# Reading a nanobody interface on phosphoglycolate phosphatase

The surface covered here is built from helices and the loops between them. Part of it is greasy, lined with leucines and alanines. Around that patch sit charged side chains, mostly acidic, with an arginine among them. A binder therefore has to fill the greasy part and find suitable partners for the charges.

The surface belongs to phosphoglycolate phosphatase from Bacillota, an enzyme that removes phosphate from 2-phosphoglycolate. The binder is a nanobody, a single antibody domain that makes contact mainly through its loops, the CDRs. All structures and effects described here were computed from models of the interface; none was measured in an experiment.

Target sequence: MLNKSYDGIIFDLDGTMWDTRKPICEAWNIILSRHEEIHRTPIVETDLNDCMGLPMYDIAAKLFPQEQEQVRNALMDELCTFENGYLAERGGILYPQLAETLYTLSKKYPLYIVSNCQDGYIESFLTAHLMSDFFKDTECWGRTFLPKSESNKILIERNNLKNPVYVGDTAGDAKSAKDAGIDFIYAEYGFGDVSKDCYVAKIESFAELAEIL

Starting nanobody sequence: QVQLQESGGGLVQAGGSLKLSCTASGLTFSVYAMGWFRQIARKKREFVASITRADGRTNYLDSVKGRFIISRDDAKNTLYLQMNSLKPEDTAVYYCAAAGFVSVGGDTTVKLYWGQGTQVTVSS

Folding the sequences together gives this model.
Amino acid sequence: MLNKSYDGIIFDLDGTMWDTRKPICEAWNIILSRHEEIHRTPIVETDLNDCMGLPMYDIAAKLFPQEQEQVRNALMDELCTFENGYLAERGGILYPQLAETLYTLSKKYPLYIVSNCQDGYIESFLTAHLMSDFFKDTECWGRTFLPKSESNKILIERNNLKNPVYVGDTAGDAKSAKDAGIDFIYAEYGFGDVSKDCYVAKIESFAELAEIL
Amino acid sequence: QVQLQESGGGLVQAGGSLKLSCTASGLTFSVYAMGWFRQIARKKREFVASITRADGRTNYLDSVKGRFIISRDDAKNTLYLQMNSLKPEDTAVYYCAAAGFVSVGGDTTVKLYWGQGTQVTVSS
Repeated sequence: MLNKSYDGIIFDLDGTMWDTRKPICEAWNIILSRHEEIHRTPIVETDLNDCMGLPMYDIAAKLFPQEQEQVRNALMDELCTFENGYLAERGGILYPQLAETLYTLSKKYPLYIVSNCQDGYIESFLTAHLMSDFFKDTECWGRTFLPKSESNKILIERNNLKNPVYVGDTAGDAKSAKDAGIDFIYAEYGFGDVSKDCYVAKIESFAELAEIL
Repeated sequence: QVQLQESGGGLVQAGGSLKLSCTASGLTFSVYAMGWFRQIARKKREFVASITRADGRTNYLDSVKGRFIISRDDAKNTLYLQMNSLKPEDTAVYYCAAAGFVSVGGDTTVKLYWGQGTQVTVSS
């Protein structure tokens, strides 16, 4: 479908390959139940809708706006550490045909992950779902402490990629791809909404990647 | 040292059933996510099914969903794959896999541990 000679595919995680809102709510509510000083109702999946894809401290600002910055960031450190273990044990909800699509793509392209997640979150995905052999390299905000566009540039340079494509589901992903100087494929089934002029292709399911790449 | 050993492969007619087993030694089975992969000659290993270490949540290759059932018995350090309604395209070497964490230069990565494989041949 696309008339392009890409030399690699870089994926976002949340909203592109899996949906973790339910297990994250479970994990975070366990930790929050231990923190009587935090005056917040239990977190539900809809609280996470506007959070997926953001770096952890931006999430903390959205969910705990009445807490002092130092307090909410320390809480988020604890929440994210616990959720890594929780997800490694229980997994998330994989989008349909994920494994067979990755298998098909891996025959033609090296595959990579770049995410705004904390360190260890990608590894929880790879462990829980036995996905590690699909991916050549990964990078995340929790390792670089830089915008996703810079994490993309770092991974691209480290792997000597010349023309990779980024697959993600939010306007932030599209901006990150633009700022990194790479094409963007929009996963419409995820969490965000992306303008038509911000992507080279739109997919309504993960499996469509095998039709267009 | 982690060792995985598959058994239960063989020759079966289309429409038939087989049950694969994978036993593990050198690991505590309950702390690993487990899965099955298959390989046709000169192709990459293909994911077939996985089961998480907690809650036993499963994921399947779409073409085997409803026909294959992955299960685990942690007390016996054994993983199973019940294969029903077998088709000629299911012919492959089936590998057991376990996912673990490995530290390399201070960085934690994920490693798959592999068995030796067992041949499944489905005749038409």

Residues are numbered sequentially along each chain, not by an antibody scheme. In the starting model, CDR3 of the binder covers the greasy patch: Ala99, Phe101, Val110 and Leu112 pack around the target's Leu126, Thr127 and Leu130. CDR2 meets the target's Glu89 and Arg90, while the binder's framework reaches the target's Ala99, Glu100 and Tyr103. Each design below changes the reference, meaning the best design so far, and replaces it only if predicted to be better.

## 1. Asn59Phe, Ala97Leu and Leu112Trp

This design carries one mutation in CDR2, Asn59Phe, and two in CDR3, Ala97Leu and Leu112Trp. Together they appear strongly detrimental to binding in the prediction, so the starting nanobody stays the reference. There, Asn59 packs against the target's Leu94, Ala97 lies at the edge of Leu130, and Leu112 packs on Leu130 and Asp133. The model of the variant is too uncertain to show what replaces these contacts. All three new side chains are larger, so crowding is a reasonable inference, but the culprit cannot be singled out.

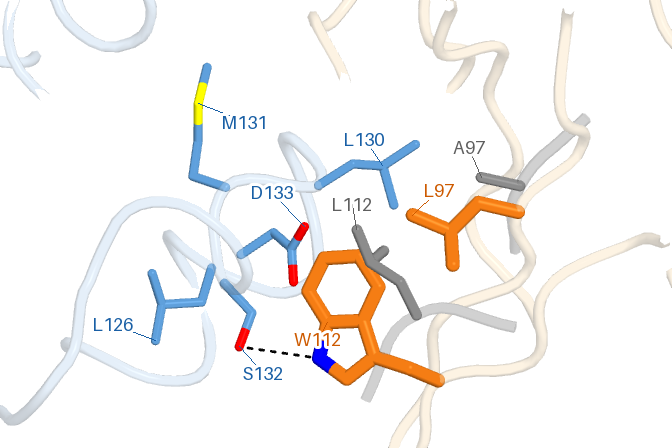
Close-up of Leu112Trp and Ala97Leu, with the old side chains in gray, the new ones in orange and target residues, including Leu130 and Asp133, in blue. Each close-up shows one of several predicted models, with close polar atoms joined by dashes; a bond that most other predictions lack is treated as absent in the text.

## 2. Arg53Glu, Phe101Tyr and Lys111Pro

The next design combines Arg53Glu in CDR2 with Phe101Tyr and Lys111Pro in CDR3. For the binder carrying all three, the association with the target is predicted to be strongly disfavored relative to the reference, which is unchanged. In the reference, Arg53 forms a salt bridge with the target's Glu89, Phe101 packs on Ala88, Glu123 and Thr127, and Lys111 has no lasting contact. No reliable pose emerges for the variant. Glu53 would put a negative charge near Glu89, a likely source of repulsion, though the other two mutations may matter as much.

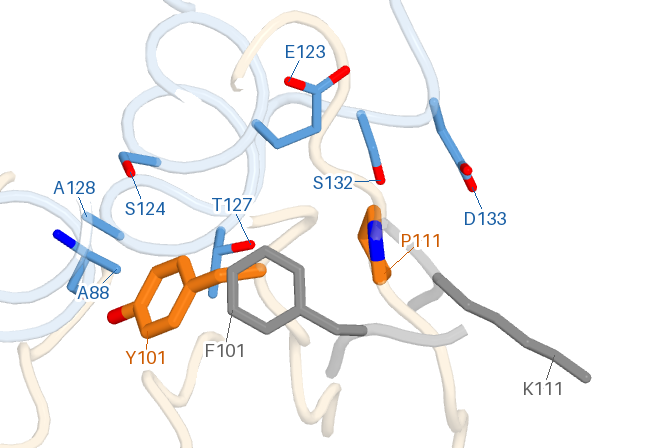
Close-up of Phe101Tyr and Lys111Pro, with the variant laid onto the earlier design's pose, near the target's Ala88, Glu123 and Thr127.

## 3. Ser50Pro, Arg57Tyr and Asn59Arg

Three CDR2 positions change at once: Ser50Pro, Arg57Tyr and Asn59Arg. For this variant, the interface with the target is predicted to bind much worse, and the reference is kept. Ser50 originally sits at the margin of the target's His129 and Leu130, the Arg57 side chain hydrogen-bonds to the backbone of Arg90 and Gly92, and Asn59 packs on Leu94. The new pose cannot be trusted in detail. A charged arginine facing greasy Leu94 may be part of the problem, but the design does not separate the three effects.

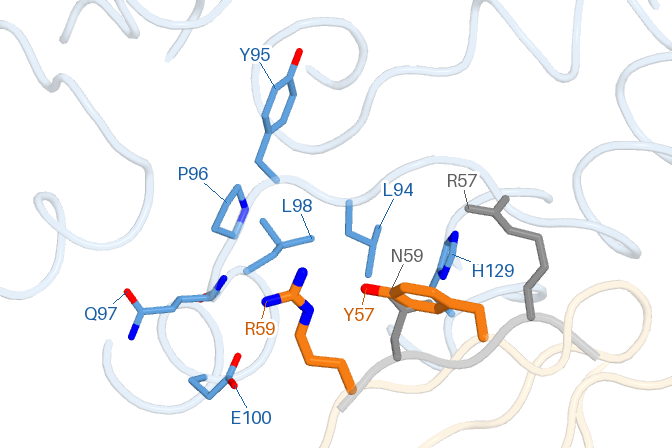
Close-up of Arg57Tyr and Asn59Arg, with the target's Leu94, Gln97 and Glu100 among the residues drawn.

## 4. Arg57Gly

Here Arg57Gly stands alone. When it is introduced into the reference, predicted binding to the target holds steady, and the mutation is not carried forward. Arg57 uses its side chain to hydrogen-bond to the backbone of the target's Arg90 and Gly92; Gly57 has no side chain to do so and keeps no lasting contact. The inference is that these hydrogen bonds contribute little to the predicted binding of this design.

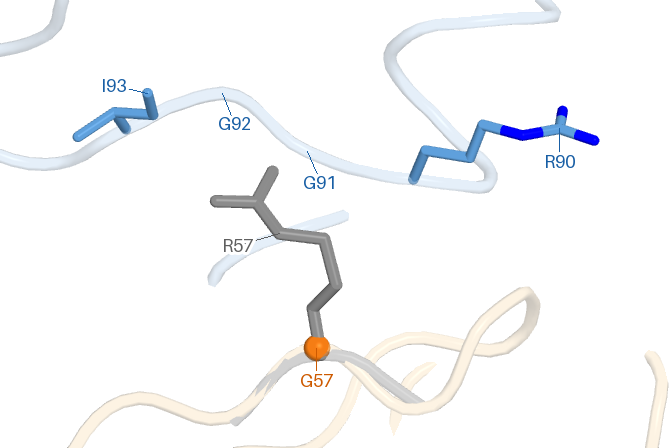
Close-up of Arg57Gly beside the target's Arg90, Gly91, Gly92 and Ile93.

## 5. Leu112Tyr

Leu112Tyr, a single mutation in CDR3, appears strongly detrimental to binding in the model, and the reference stands. Leu112 packs on the target's Leu130 and Asp133. Tyr112 instead packs on Leu130 and Ser132 and hydrogen-bonds to the backbone of Leu126, Leu130, Met131 and Ser132. Elsewhere, the binder's Arg45 gains a salt bridge with Asp133 and its Phe47 packs on Phe134, but its Val110 loses Leu126, Thr127 and Ser132. Probably the larger, more polar tyrosine disturbs greasy packing that the new contacts do not repay.

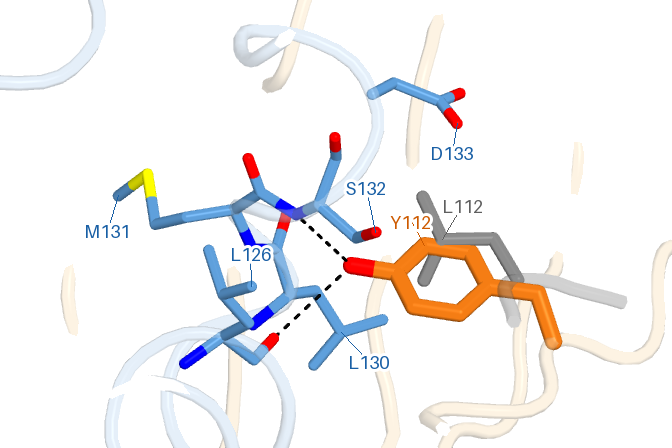
Close-up of Leu112Tyr among the target's Leu126, Leu130, Met131, Ser132 and Asp133.

## 6. Ala54Ser, Asp55Gly and Gly100Leu

This design joins Ala54Ser and Asp55Gly in CDR2 to Gly100Leu in CDR3. For the binder carrying them, the association is predicted to be strongly disfavored relative to the reference, which remains in place. In the reference, Ala54 shares a backbone-to-backbone hydrogen bond with the target's Glu89, Asp55 forms a salt bridge with Arg90, and Gly100 touches nothing steadily. The variant is modelled in a different pose: Ser54 is only marginally near Asp119, Gly55 has no lasting contact, and Leu100 packs on Met56, Tyr57 and Cys80. Losing the charge pair with Arg90 may contribute, but the three mutations cannot be untangled.

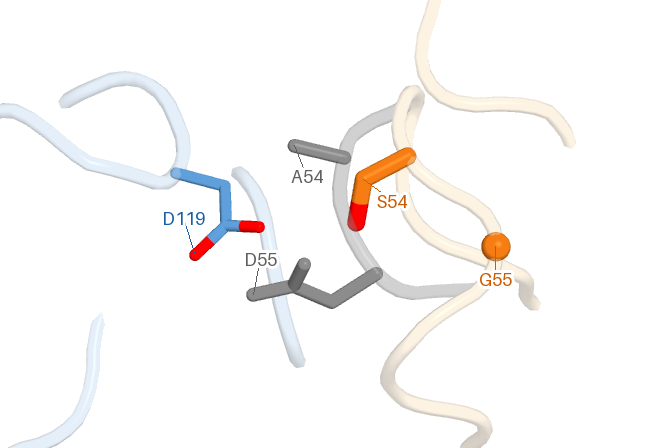
Close-up of Ala54Ser and Asp55Gly, with the old binder laid onto the new pose, near the target's Asp119.

## 7. Ser50Asp

Ser50Asp is tested by itself. For this variant, the interface with the target is predicted to bind much worse, so the reference does not change. Ser50 makes only slight contact with the target's His129 and Leu130, whereas Asp50 packs on Leu130. More contact is not always better contact: a negative charge pressed against a greasy leucine is a poor match, which may explain the result.

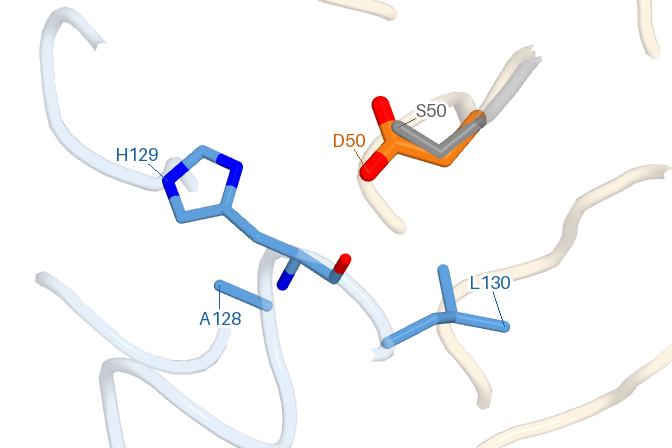
Close-up of Ser50Asp near the target's Ala128, His129 and Leu130.

## 8. Ala33Leu, Arg57Pro and Lys111Tyr

One mutation falls in each CDR: Ala33Leu, Arg57Pro and Lys111Tyr. When they are introduced into the reference, predicted binding declines sharply, and none is kept. Ala33 packs on the target's Ala128, Arg57 makes its backbone-directed hydrogen bonds, and Lys111 has no steady partner. The variant's pose is too uncertain to read. Leu33 is bulkier than the alanine it replaces and may crowd Ala128, but this design cannot prove it.

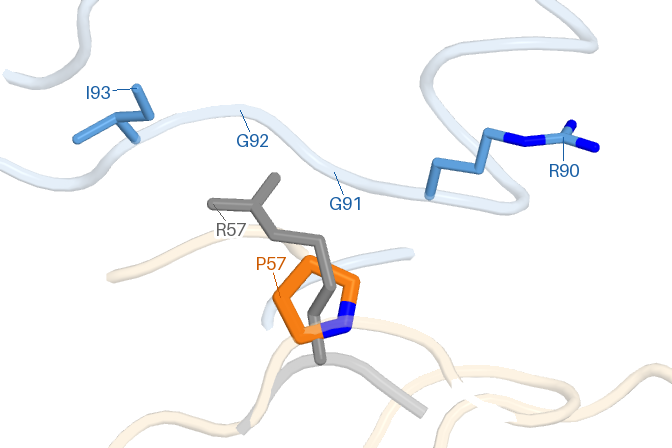
Close-up of Arg57Pro, with the variant laid onto the earlier design's pose, beside the target's Arg90, Gly91, Gly92 and Ile93.

## 9. Gly56Asn

Gly56Asn, in CDR2, appears beneficial to binding in the prediction, and the design carrying it becomes the new reference. Neither Gly56 nor Asn56 has a lasting contact with the target. The visible change is next door, where the binder's Arg57 now also packs on the target's Arg90, two like charges close together. That is hardly an obvious advantage, so the contacts do not explain the gain.

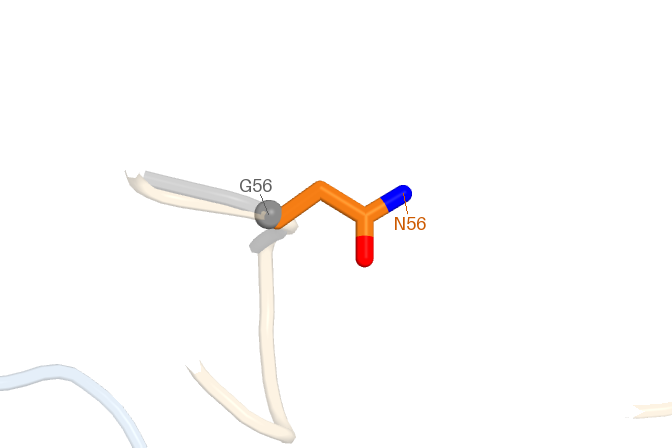
Close-up of Gly56Asn, with no target residue close enough to be drawn.

## 10. Ala33Ile, Thr52Asn and Asn59Ser

Built on the Asn56 reference, this design adds Ala33Ile, Thr52Asn and Asn59Ser. For the binder carrying them, the association is predicted to be strongly disfavored relative to the reference, which is retained. Before the change, Ala33 packs on the target's Ala128, Thr52 on Arg90, and Asn59 on Leu94, with a hydrogen bond to His129. The variant has no dependable pose. Serine is shorter than asparagine and may fall short of these partners, but bulky Ile33 is an equally open suspect.

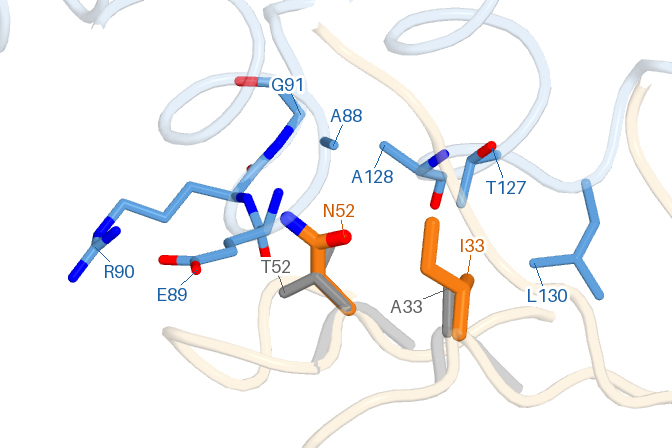
Close-up of Ala33Ile and Thr52Asn, with the variant laid onto the earlier design's pose, near the target's Arg90 and Ala128.

## 11. Thr52Ile, Arg53His and Val110Trp

Two CDR2 mutations, Thr52Ile and Arg53His, accompany Val110Trp in CDR3. For this variant, the interface is predicted to bind much worse, and the reference holds its place. Thr52 packs on the target's Arg90, Arg53 pairs with Glu89, and Val110 nestles among Glu123, Leu126, Thr127 and Ser132. The variant's own contacts cannot be read with confidence. Tryptophan is far larger than valine and could overfill this site, though the other mutations remain possible causes.

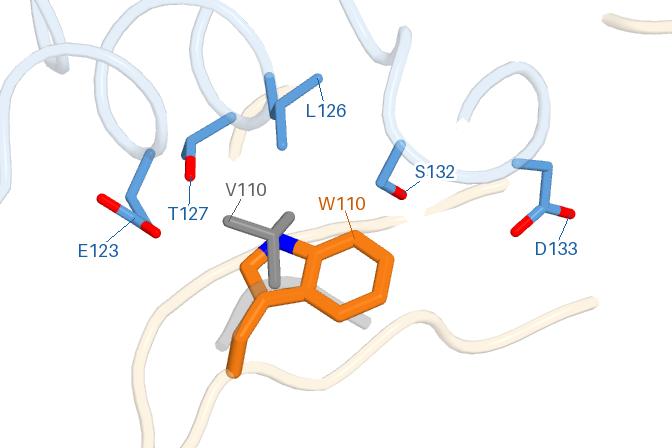
Close-up of Val110Trp, with the variant laid onto the earlier design's pose, among the target's Glu123, Leu126, Thr127 and Ser132.

## 12. Ala54Val

Ala54Val is a single, modest enlargement in CDR2. When it is introduced into the reference, predicted binding holds steady, and alanine is retained. Both residues share a backbone-to-backbone hydrogen bond with the target's Glu89 and pack on Glu89 and Arg90. With the contacts preserved and the side chain still nonpolar, the similar result is unsurprising.

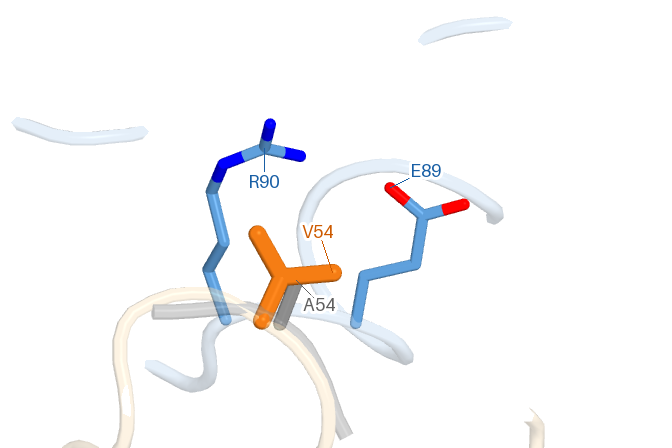
Close-up of Ala54Val beside the target's Glu89 and Arg90.

## 13. Arg53Ala, Thr109Arg and Lys111Glu

This design combines Arg53Ala in CDR2 with Thr109Arg and Lys111Glu in CDR3. Together they appear beneficial to binding in the prediction, and all three pass into the new reference. Arg53 gives up its salt bridge with the target's Glu89, but Ala53 still packs there and gains a backbone-to-backbone hydrogen bond. Arg109 only skirts Glu123, and Glu111, like Lys111, has no steady contact. Meanwhile the binder's Phe101 adds packing on Asn84, Gly85 and Ser124, while Arg57 no longer packs on Arg90 and Val110 loses Ser132. The broader aromatic packing may help, but no single mutation can claim the gain.

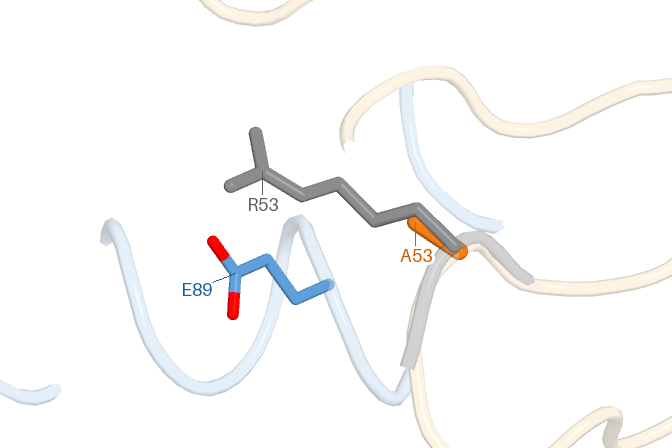
Close-up of Arg53Ala beside the target's Glu89.

## 14. Ala33Asp

Ala33Asp is made alone in the updated reference. For the binder carrying it, the association is predicted to be strongly disfavored, and the reference is unchanged. Ala33 packs on the target's Ala128; in the variant the binder settles into a different pose, with Asp33 only grazing Phe145. A charged side chain suits a small, nonpolar contact poorly, which probably explains the loss.

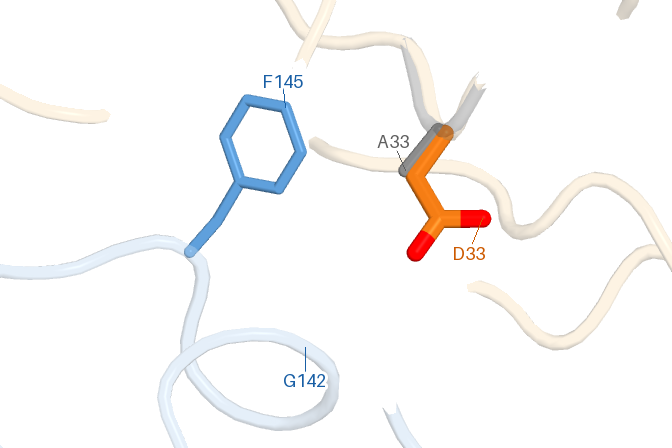
Close-up of Ala33Asp, with the old binder laid onto the new pose, near the target's Gly142 and Phe145.

## 15. Arg109Lys

Arg109Lys swaps one positive side chain for another in CDR3. For this variant, the interface is predicted to bind no differently, and Arg109 stays. Either residue comes only marginally close to the target's Glu123. The shared positive charge likely makes them interchangeable here.

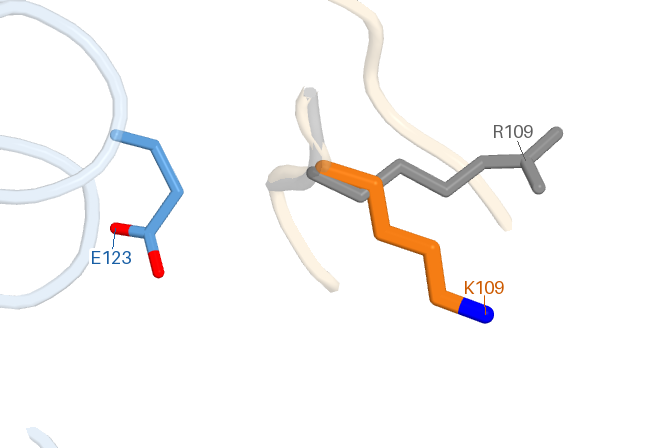
Close-up of Arg109Lys near the target's Glu123.

## The final design

The best design carries Arg53Ala, Gly56Asn, Thr109Arg and Lys111Glu. It is predicted to be far better than the starting nanobody, and its interface is modelled with confidence.

Final nanobody sequence: QVQLQESGGGLVQAGGSLKLSCTASGLTFSVYAMGWFRQIARKKREFVASITAADNRTNYLDSVKGRFIISRDDAKNTLYLQMNSLKPEDTAVYYCAAAGFVSVGGDTRVELYWGQGTQVTVSS

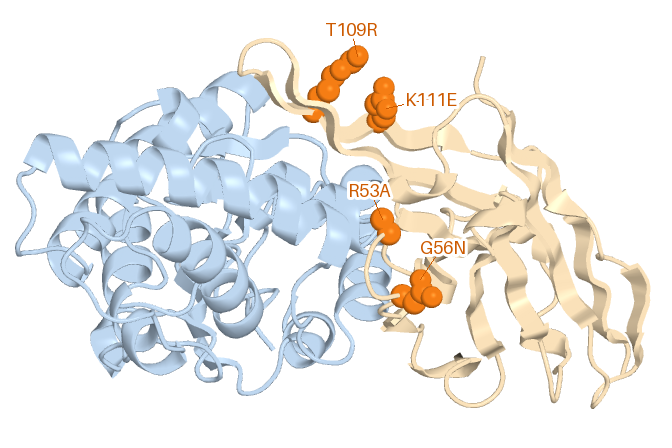
The whole final complex, with the target in pale blue, the binder in pale orange and the side chains that differ from the start as orange spheres.

## What this target wants from a binder

The predictions favor a snug, nonpolar center. Position 33 should stay small and uncharged against the target's Ala128: aspartate fails alone, and leucine and isoleucine appear only in failing combinations. Leucine suits position 112, beside Leu130; tyrosine fails alone, and tryptophan fails in company. Phe101 and Val110 supply more of this packing, although their replacements were never tested singly. Position 50 should avoid a negative charge near Leu130.

At the CDR2 edge, position 54 accepts alanine or valine while its backbone holds Glu89. Alanine at 53 belongs to a successful combination, so the original salt bridge to Glu89 seems dispensable. Asp55 pairs sensibly with Arg90, and Asn59 packs on Leu94, but their roles remain unisolated. Arg57 can become glycine without predicted loss, at least in the starting design. Asn56 helps for reasons the contacts do not reveal.

Near Glu123, position 109 accepts either arginine or lysine. The framework contacts with the target's Ala99, Glu100 and Tyr103 persist in the final model, but no mutation tests them. Above all, the predictions favor preserving the close-packed center and advise against adding bulk or charge there.